Interviewer: The target is the SseB protein N-terminal domain-containing protein from Aerococcus, possibly just one domain of it: MLYFMERKGGLLMTKDIEAVIDRYKEEKTGANTLALLQAVQKSQFQVLLAKDQDGARAGEQERLITVKSPDALTYLAVFTPRGLEAVLADLGPLNTKDLAYADLAAMFMDEKDNPQLAGFMINNNTDHIKFTRELIQKIART

The starting antibody Fv is: VH: EVQLVESGGGLVQPGGSLRLSCAASEFPLSDYNMSWVRQAPGKGLEWVSVIYKDGSTYYADSVKGRFTISRDNSKNTLYLQMNSLRAEDTGVYYCARLNGRTIFYWGQGTLVTVSS VL: DIQMTQSPSSLSASVGDRVTITCQASQDIRKRLNWYQQKPGKAPKLLIFDTVLQLTGVPSRFSASGSGTDFTFTISSLQPEDIATYYCHQYSSLTMTFGQGTRLEIK

The two are predicted to dock like this:
Amino acid sequence: MLYFMERKGGLLMTKDIEAVIDRYKEEKTGANTLALLQAVQKSQFQVLLAKDQDGARAGEQERLITVKSPDALTYLAVFTPRGLEAVLADLGPLNTKDLAYADLAAMFMDEKDNPQLAGFMINNNTDHIKFTRELIQKIART
Amino acid sequence: EVQLVESGGGLVQPGGSLRLSCAASEFPLSDYNMSWVRQAPGKGLEWVSVIYKDGSTYYADSVKGRFTISRDNSKNTLYLQMNSLRAEDTGVYYCARLNGRTIFYWGQGTLVTVSS
Amino acid sequence: DIQMTQSPSSLSASVGDRVTITCQASQDIRKRLNWYQQKPGKAPKLLIFDTVLQLTGVPSRFSASGSGTDFTFTISSLQPEDIATYYCHQYSSLTMTFGQGTRLEIK
């Protein structure tokens, strides 16, 4: 739809990623898969932050929010603007933080970092797009 | 750090009244939805009431018309006025702070005993 | 009000067992359901919210799923410290309800 307007990358970051996700979900061609991978690498996402009373009593930092996928693996929950709006409609406001793909990828490069997490999931309540540790590492080798 | 401290529990006769207080510290009470949740001895959790940031209030059917949730932002304190108390109102009453409609913070609770 | 029926009411299991607790809503609540853990003598603690979300640091053996009216909570390999009562909690409307709880004990 608006890909003509993205001439040199990065011009339509968050709105473009949602359109790319939609095309990928509609038809999982090689071209649409590649477009998704490229768009995600150029995007920022929001993560949700909270802490419970035990963390607050200990003076701990807010913790990231994760999701358990039907594959029984745990993913860091990350959101585009529409995914965030959808999840916050159910949860009410929570603190967020913007992470670029590079920041997210860094969390999964060492096997000892975040060993409980299998990767990150974009828009767990709508699109369920998974970026596994294996995929992230494969992308980094290129 | 964030604290919720309930007080005002005690022994009261059926038909009596009691006012619970929940003193909040380290956050302004007016910025959050707040709730009361109770637990009868040996029984499960029962939601009692909520007050939303916009001041709207809602009650469980079991307490509607008898209990009133309120807050005083100048004292940073949440209240539960309980009238026409019954034996089934006996329990520990927890003050709770919500993010949206999910409870992330609980107080220690205060015991209310309604008995002749 | 929306009624929440939690099953079973109590459960005994061995360390290492898979434990499953169910919660059924009297009407469609989409994914607007939380799970709380309450250890003896303590206030409840949030484990899982919005059906499938959890804070980092919650043990990976805890999981949940469901949508609409039928929800499950699973401990994949029961540990001694999981002795507690577990509650589901719906927030689909401006009012709320808890399930009646499931008391979990180790054999």
């Amino acid at each position: 739809m608006l890909y003509f307007m993205e001439r040199k990358g990065g011009l339509l970051m968050t709105k473009d990623i949602e359109a790319v996700i939609d095309r990928y979900k509609e038809e999982k061609t090689g071209a649409n898969t590649l477009a998704l991978l490229q768009a995600v690498q150029k995007s920022q996402f929001q993560v949700l932050l909270a802490k419970d009373q035990d963390g607050a009593r200990a003076g701990e930092q807010e913790r990231l929010i994760t999701v358990k996928s039907p594959d029984a693996l745990t993913y860091l929950a990350v959101f585009t603007p529409r995914g965030l709006e959808a999840v916050l409609a159910d949860l009410g406001p929570l603190n967020t933080k913007d992470l670029a793909y590079a920041d997210l990828a860094a969390m999964f490069m060492d096997e000892k970092d975040n060993p409980q997490l299998a990767g990150f999931m974009i828009n767990n309540n709508t699109d369920h797009i998974k970026f596994t540790r294996e995929l992230i590492q494969k992308i980094a080798r290129t | 750090e964030v604290q919720l401290v309930e007080s005002g529990g005690g022994l009261v006769q059926p038909g009596g009244s009691l006012r619970l207080s929940c003193a909040a510290s380290e956050f302004p009470l007016s910025d959050y939805n707040m709730s009361w949740v109770r637990q009868a001895p040996g029984k499960g959790l029962e939601w009692v009431s909520v007050i939303y940031k916009d001041g709207s209030t809602y009650y469980a059917d079991s307490v509607k018309g008898r209990f009133t949730i309120s807050r005083d932002n100048s004292k940073n304190t949440l209240y539960l006025q309980m009238n026409s108390l019954r034996a089934e109102d006996t329990g520990v009453y927890y003050c709770a702070r919500l993010n949206g409609r999910t409870i992330f913070y609980w107080g220690q609770g205060t015991l209310v005993t309604v008995s002749s | 009000d929306i009624q929440m029926t939690q099953s079973p009411s109590s459960l005994s299991a061995s360390v290492g067992d898979r434990v499953t607790i169910t919660c059924q809503a009297s009407q469609d609540i989409r994914k607007r359901l939380n799970w709380y853990q309450q250890k003896p003598g303590k206030a409840p603690k949030l484990l899982i919210f919005d059906t499938v979300l959890q804070l980092t640091g919650v043990p990976s053996r805890f999981s949940a799923s469901g949508s609409g009216t039928d929800f499950t909570f699973t401990i994949s390999s029961l540990q001694p410290e999981d002795i507690a009562t577990y509650y589901c909690h719906q927030y689909s409307s401006l009012t709320m309800t808890f399930g009646q709880g499931t008391r979990l004990e180790i054999k």

All structures and outcomes here are computational predictions rather than experimental measurements.

The first round is LC L55M, with the light chain (LC) and heavy chain (HC) each numbered sequentially. What happens?

Designer: LC L55, in CDR-L2, rests against target A50, D52, R63 and I65. With methionine, predicted binding is weaker, so the starting design remains the current lead. Methionine keeps only target A50 and D52, and its neighbors lose hydrogen bonds to target T66 and R63, though some contacts form elsewhere. Branched leucine probably fits here better than a longer, flexible chain.

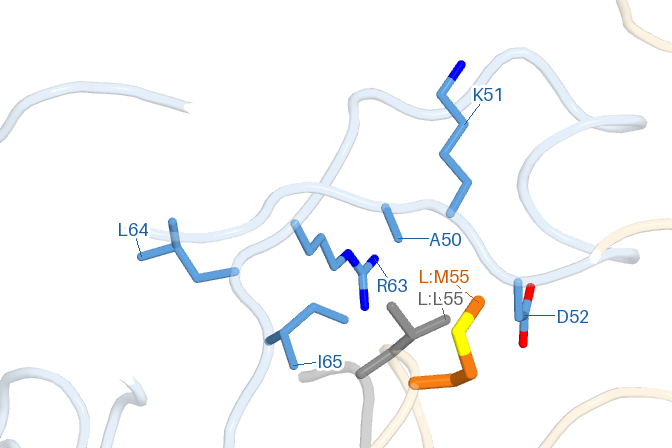
LC L55M is shown near target A50, D52, R63 and I65, with the old side chain gray, the new one orange and target residues blue. Only one of the repeated predictions is pictured each time, with dashes for its possible hydrogen bonds; the text follows the consensus of the predictions, so the two can differ.

Interviewer: What about LC V52T together with LC Q54M?

Designer: LC V52 touches target V67, while LC Q54 makes backbone hydrogen bonds with target T66. Predicted binding is about the same, and the pair is not kept. Methionine preserves those bonds and reaches target K68, but the more polar threonine only grazes the target. A gain and a loss may be cancelling.

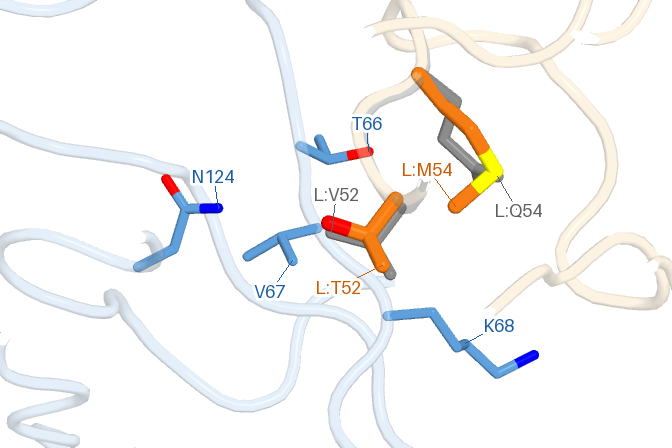
LC V52T and LC Q54M are shown with target T66, V67, K68 and N124.

Interviewer: How does LC K31F fare?

Designer: This CDR-L1 lysine only brushes target H128. The swap is computed to be neutral, so the current lead stays. Phenylalanine hardly reaches target D90, and HC Y105 loses contact with target D52. The position seems too peripheral to bury a ring.

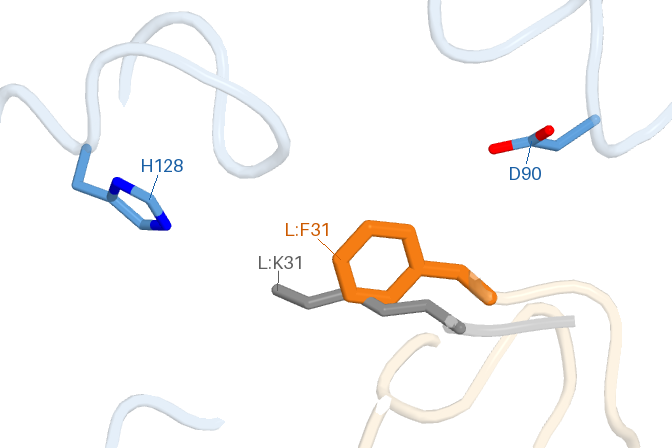
LC K31F appears with target D90 and H128.

Interviewer: Next come HC N99T and LC L55D. What do they change?

Designer: HC N99, in CDR-H3, lies against target L94, and LC L55 sits among target A50, D52, R63 and I65. The modelled interface deteriorates sharply, and no reliable binding arrangement emerges. Burying a negative charge beside target D52 is a plausible cause, although this round cannot separate the swaps.

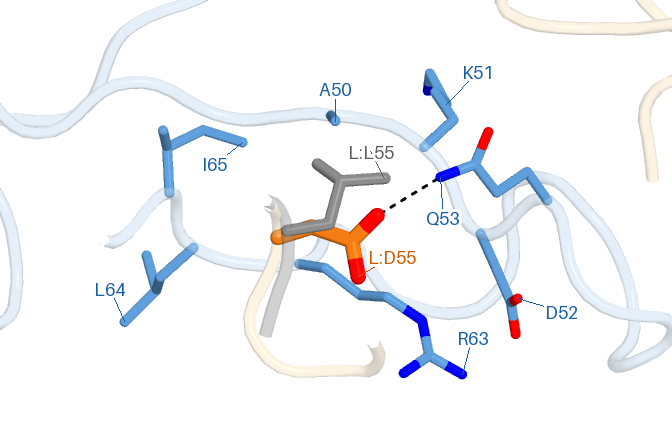
LC L55D is drawn among target A50, D52, R63 and I65.

Interviewer: And HC Y105D with LC F49L?

Designer: HC Y105, in CDR-H3, lies along target K51, D52 and Q53. The framework residue LC F49 covers target I65 and L91. Predicted binding is far weaker, and the antibody cannot be placed with confidence. Both swaps remove an aromatic surface, and the aspartate may also repel target D52, so either could be responsible.

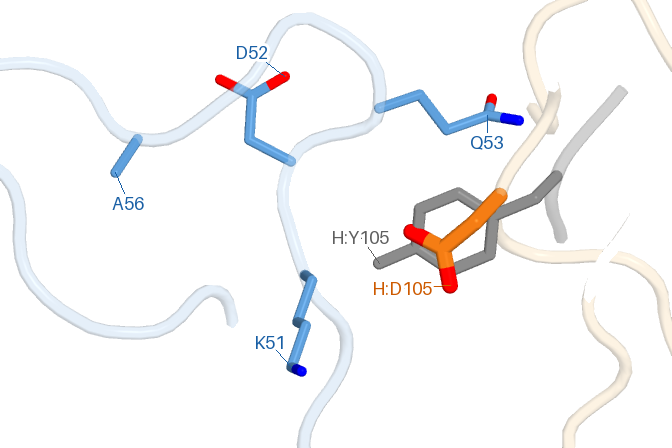
HC Y105D is shown beside target K51, D52, Q53 and A56.

Interviewer: What does HC Y105N do on its own?

Designer: It replaces the same ring along target K51, D52 and Q53, and is computed to be unfavorable. Asparagine scarcely reaches those residues, and a new contact between HC E1 and target R57 does not compensate. This stretch probably needs a broad side chain. The current lead keeps tyrosine.

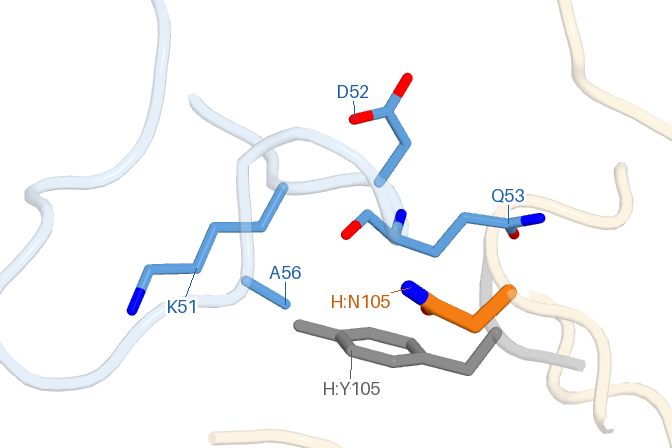
HC Y105N appears beside target K51, D52, Q53 and A56.

Interviewer: How about LC F49W?

Designer: The phenylalanine contacts target I65 and L91. The modelled interface holds about level, and the swap is not adopted. Tryptophan covers the same pair. HC N99 gains hydrogen bonds to the backbone of target L91 and P93, and LC K45 gains a salt bridge to target D52, while LC L55 loses target I65. The site apparently tolerates a larger ring without rewarding it.

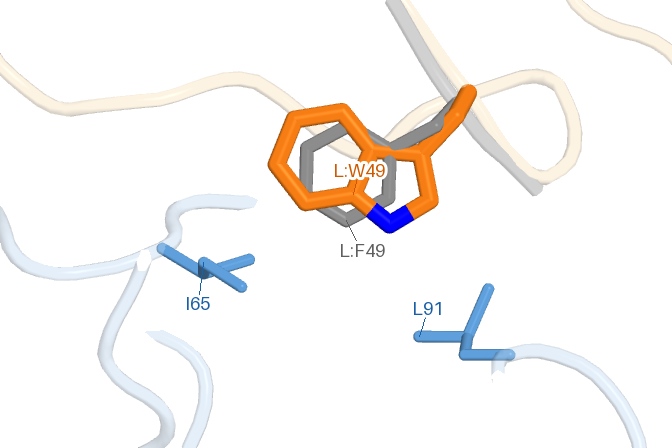
LC F49W is shown with target I65 and L91.

Interviewer: What follows from LC V52I plus LC L53P?

Designer: Both original residues touch target V67, and LC L53 also meets target I65. The pair is computed to be strongly unfavorable, leaving no dependable pose. Proline may distort CDR-L2 just before the segment that pairs with the target's strand, though a contribution from the bulkier isoleucine cannot be excluded.

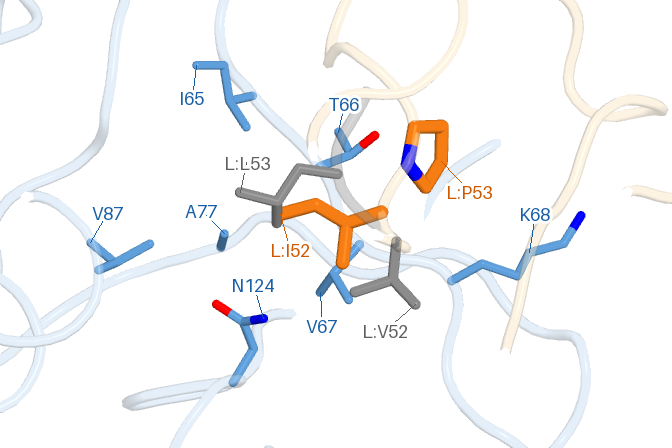
LC V52I and LC L53P are overlaid on the earlier design's pose, near target I65, T66, V67 and K68.

Interviewer: What happens with LC Q54M alone?

Designer: The glutamine holds target T66 through backbone hydrogen bonds. Predicted binding is stronger, and this becomes the current lead. Those bonds persist, and methionine lies against target K68, probably using the lysine's nonpolar stem. HC V2 also gains contact with target A56, and LC P44 a backbone hydrogen bond to target Q53. This suggests that LC V52T offset the benefit earlier.

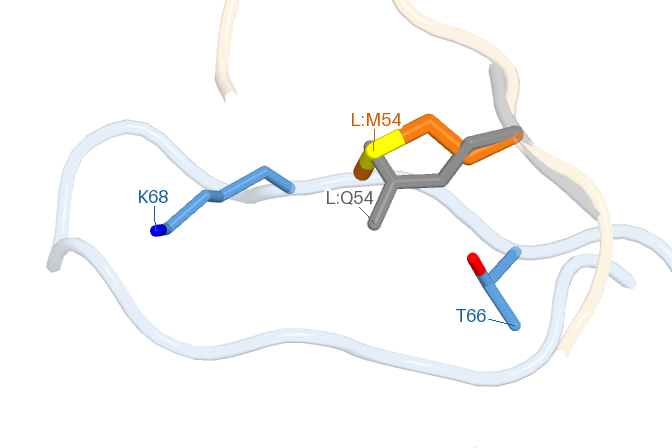
LC Q54M is drawn with target T66 and K68.

Interviewer: On that lead, what does LC L55H do?

Designer: The leucine still contacts target A50, D52, R63 and I65. With histidine, the modelled interface deteriorates greatly, and no trustworthy placement remains. A flat, polar ring is probably a poor match for the space leucine fills.

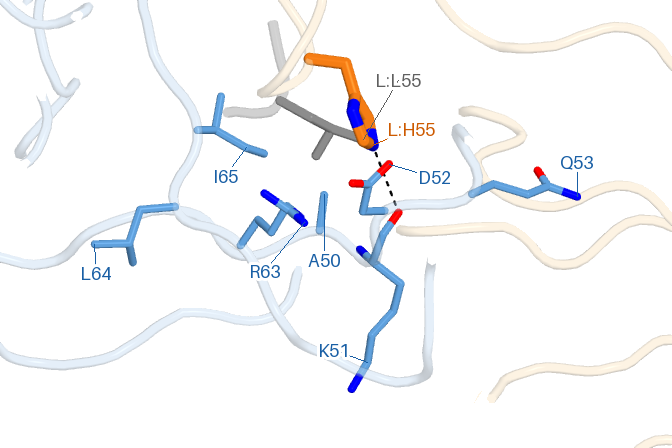
LC L55H appears among target A50, D52, R63 and I65.

Interviewer: And HC T102G combined with LC T56D?

Designer: HC T102 only skims target L91. LC T56 makes backbone hydrogen bonds with target R63 and L64, and its side chain both touches that leucine and bonds to its backbone. Predicted binding changes little, so neither swap is kept. Aspartate trades the side-chain bond for one to target Q116, while glycine makes no lasting contact. HC W106 gains a bond to target R57, but CDR-H3 loses packing against target A50 and L94. These exchanges may balance out.

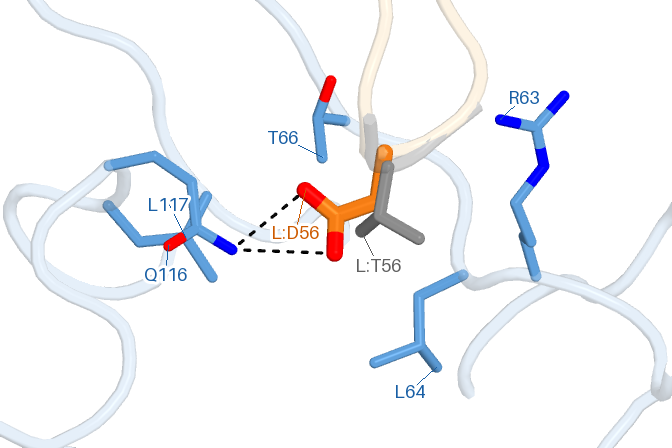
LC T56D is shown near target R63, L64, T66 and Q116.

Interviewer: What is the result of LC L55R?

Designer: This replaces the leucine between target A50, D52, R63 and I65, and predicted binding is much weaker. There is no credible pose to inspect. Arginine could in principle pair with target D52, but it is probably too long and polar for this space, and target R63 carries the same charge.

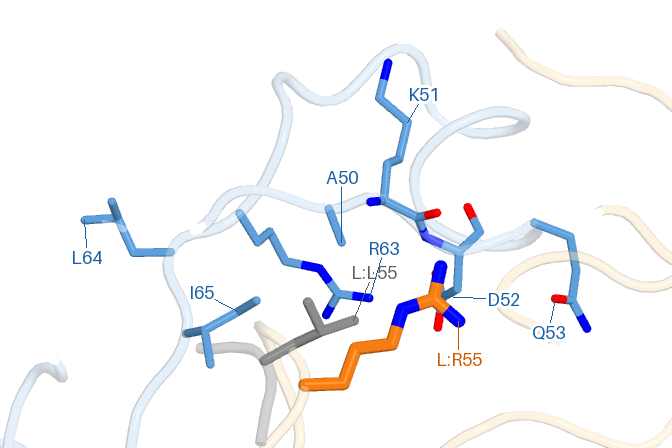
LC L55R is overlaid on the earlier design's pose, among target A50, D52, R63 and I65.

Interviewer: How do LC L53I and LC Y91D fare together?

Designer: In the current lead, LC L53 touches target I65, and LC Y91, in CDR-L3, lies against target D90 and L91. The combination is computed to be highly unfavorable, with the antibody's position left uncertain. Aspartate may repel target D90 while giving up the ring's packing, and isoleucine branches differently from leucine. Neither effect is isolated.

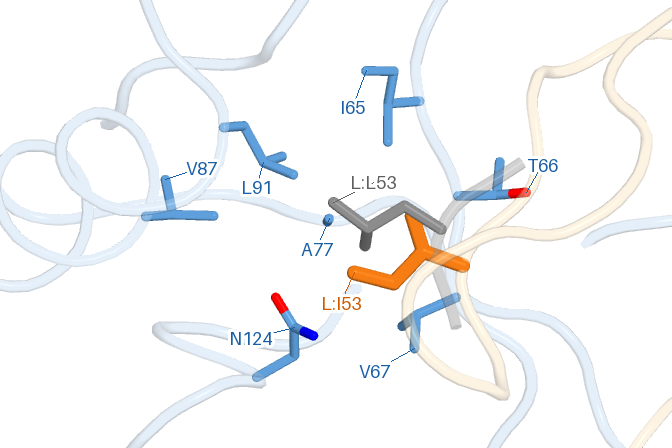
LC L53I is drawn near target I65, V67, V87 and L91.

Interviewer: What about HC Y105F with LC T56Q?

Designer: HC Y105 now touches target D52, Q53 and A56, while LC T56 bonds with target R63 and L64. The modelled interface improves, and both swaps join the current lead. Phenylalanine retains target D52 and Q53. Glutamine loses threonine's side-chain bond but keeps the backbone bonds, adding packing against target T66 and a hydrogen bond to target N114. Its longer reach may help, but the result belongs to the pair.

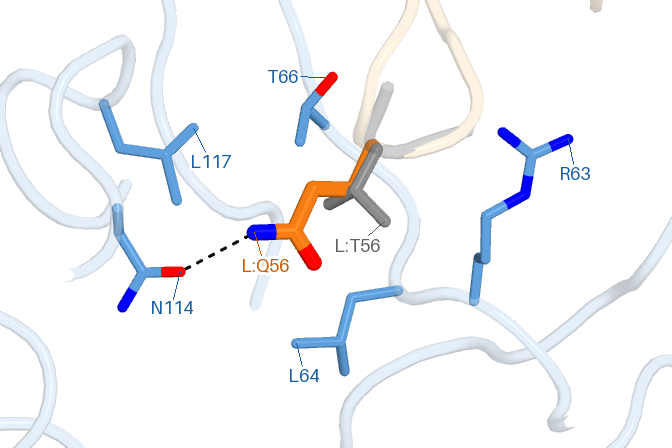
LC T56Q appears with target R63, L64, T66 and N114.

Interviewer: Next is LC L55H with LC Q56T. What happens?

Designer: LC L55 contacts target A50, D52, R63 and I65, and LC Q56 engages target R63, L64, T66 and N114. Predicted binding becomes far weaker, so the current lead stands. The antibody shifts: histidine touches only target D52 and R63, threonine holds only target L64, and HC R101 loses its backbone bond with target L91. Given its earlier effect alone, histidine is probably the main cause.

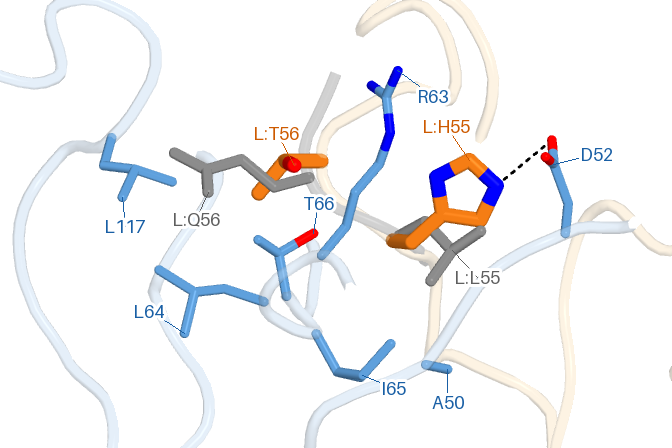
LC L55H and LC Q56T are shown with target A50, D52, R63, L64, I65 and T66.

Interviewer: And HC N99T paired with LC D50N?

Designer: HC N99 rests on target L94. LC D50 touches target L91 but sits close to the like-charged target D90. The pair is computed to be favorable and is carried forward. Asparagine keeps the contact with target L91, while threonine only brushes the target. HC R101 gains packing against target L91, HC F104 against target D52, and LC R32 bonds to the backbone of target A89, although some contacts with target Q53 and D54 disappear. Relief of charge repulsion is a likely explanation, but neither swap appears alone.

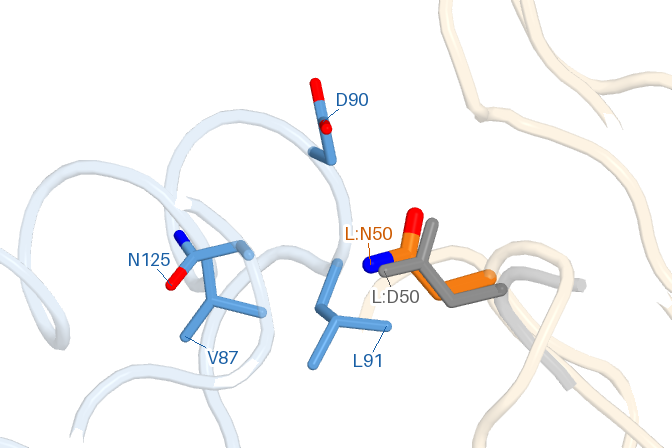
LC D50N is drawn near target V87, D90, L91 and N125.

Interviewer: What do HC F105Y and LC K31V do?

Designer: HC F105 now spans target K51, D52, Q53 and A56, while LC K31 hardly meets target D90 and N125. Predicted binding is essentially unchanged, and the pair is not kept. Tyrosine preserves the packing and bonds to the backbone of target K51, while valine stays peripheral. A few contacts also appear elsewhere, so contacts alone do not explain the lack of gain. Either ring seems acceptable at HC 105.

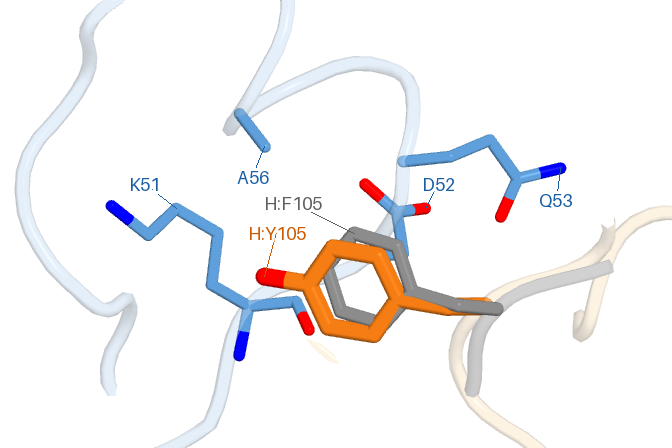
HC F105Y is shown beside target K51, D52, Q53 and A56.

Interviewer: Which design is best overall?

Designer: The one carrying HC N99T and Y105F with LC D50N, Q54M and T56Q. Its predicted binding is far stronger than the starting design's, and its interface is modelled with confidence. Its sequence is: VH: EVQLVESGGGLVQPGGSLRLSCAASEFPLSDYNMSWVRQAPGKGLEWVSVIYKDGSTYYADSVKGRFTISRDNSKNTLYLQMNSLRAEDTGVYYCARLTGRTIFFWGQGTLVTVSS VL: DIQMTQSPSSLSASVGDRVTITCQASQDIRKRLNWYQQKPGKAPKLLIFNTVLMLQGVPSRFSASGSGTDFTFTISSLQPEDIATYYCHQYSSLTMTFGQGTRLEIK

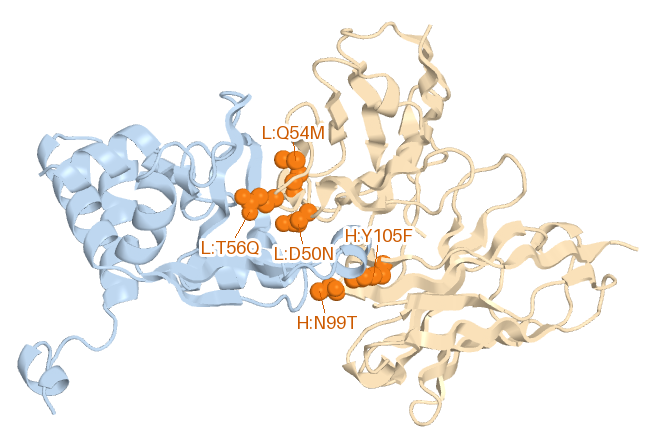
The whole final complex is shown with the target pale blue, the binder pale orange and the side chains that differ from the start as orange spheres.

Interviewer: What does this target want from a binder?

Designer: The predictions favor a CDR-L2 whose backbone, at LC 54 and 56, pairs with the target strand at T66 and L64. Methionine at LC 54 adds packing against target K68, and glutamine at LC 56 belongs to a favorable pair. Between them, LC 55 prefers leucine to every alternative tried.

They also favor nonpolar cover for target I65, V67 and L91, supplied by an aromatic ring at LC 49, valine at LC 52 and leucine at LC 53. CDR-H3 adds backbone bonds to target L91 and P93, and does best with phenylalanine or tyrosine at HC 105, along target K51 to Q53. Around target D90, the favored arrangement is positive or neutral, with salt bridges from LC R30 and R32 and asparagine at LC 50.

The predictions argue against polar or charged residues at LC 55 and small polar ones at HC 105. On evidence from paired swaps only, they also discourage proline at LC 53 and acidic side chains near target D90.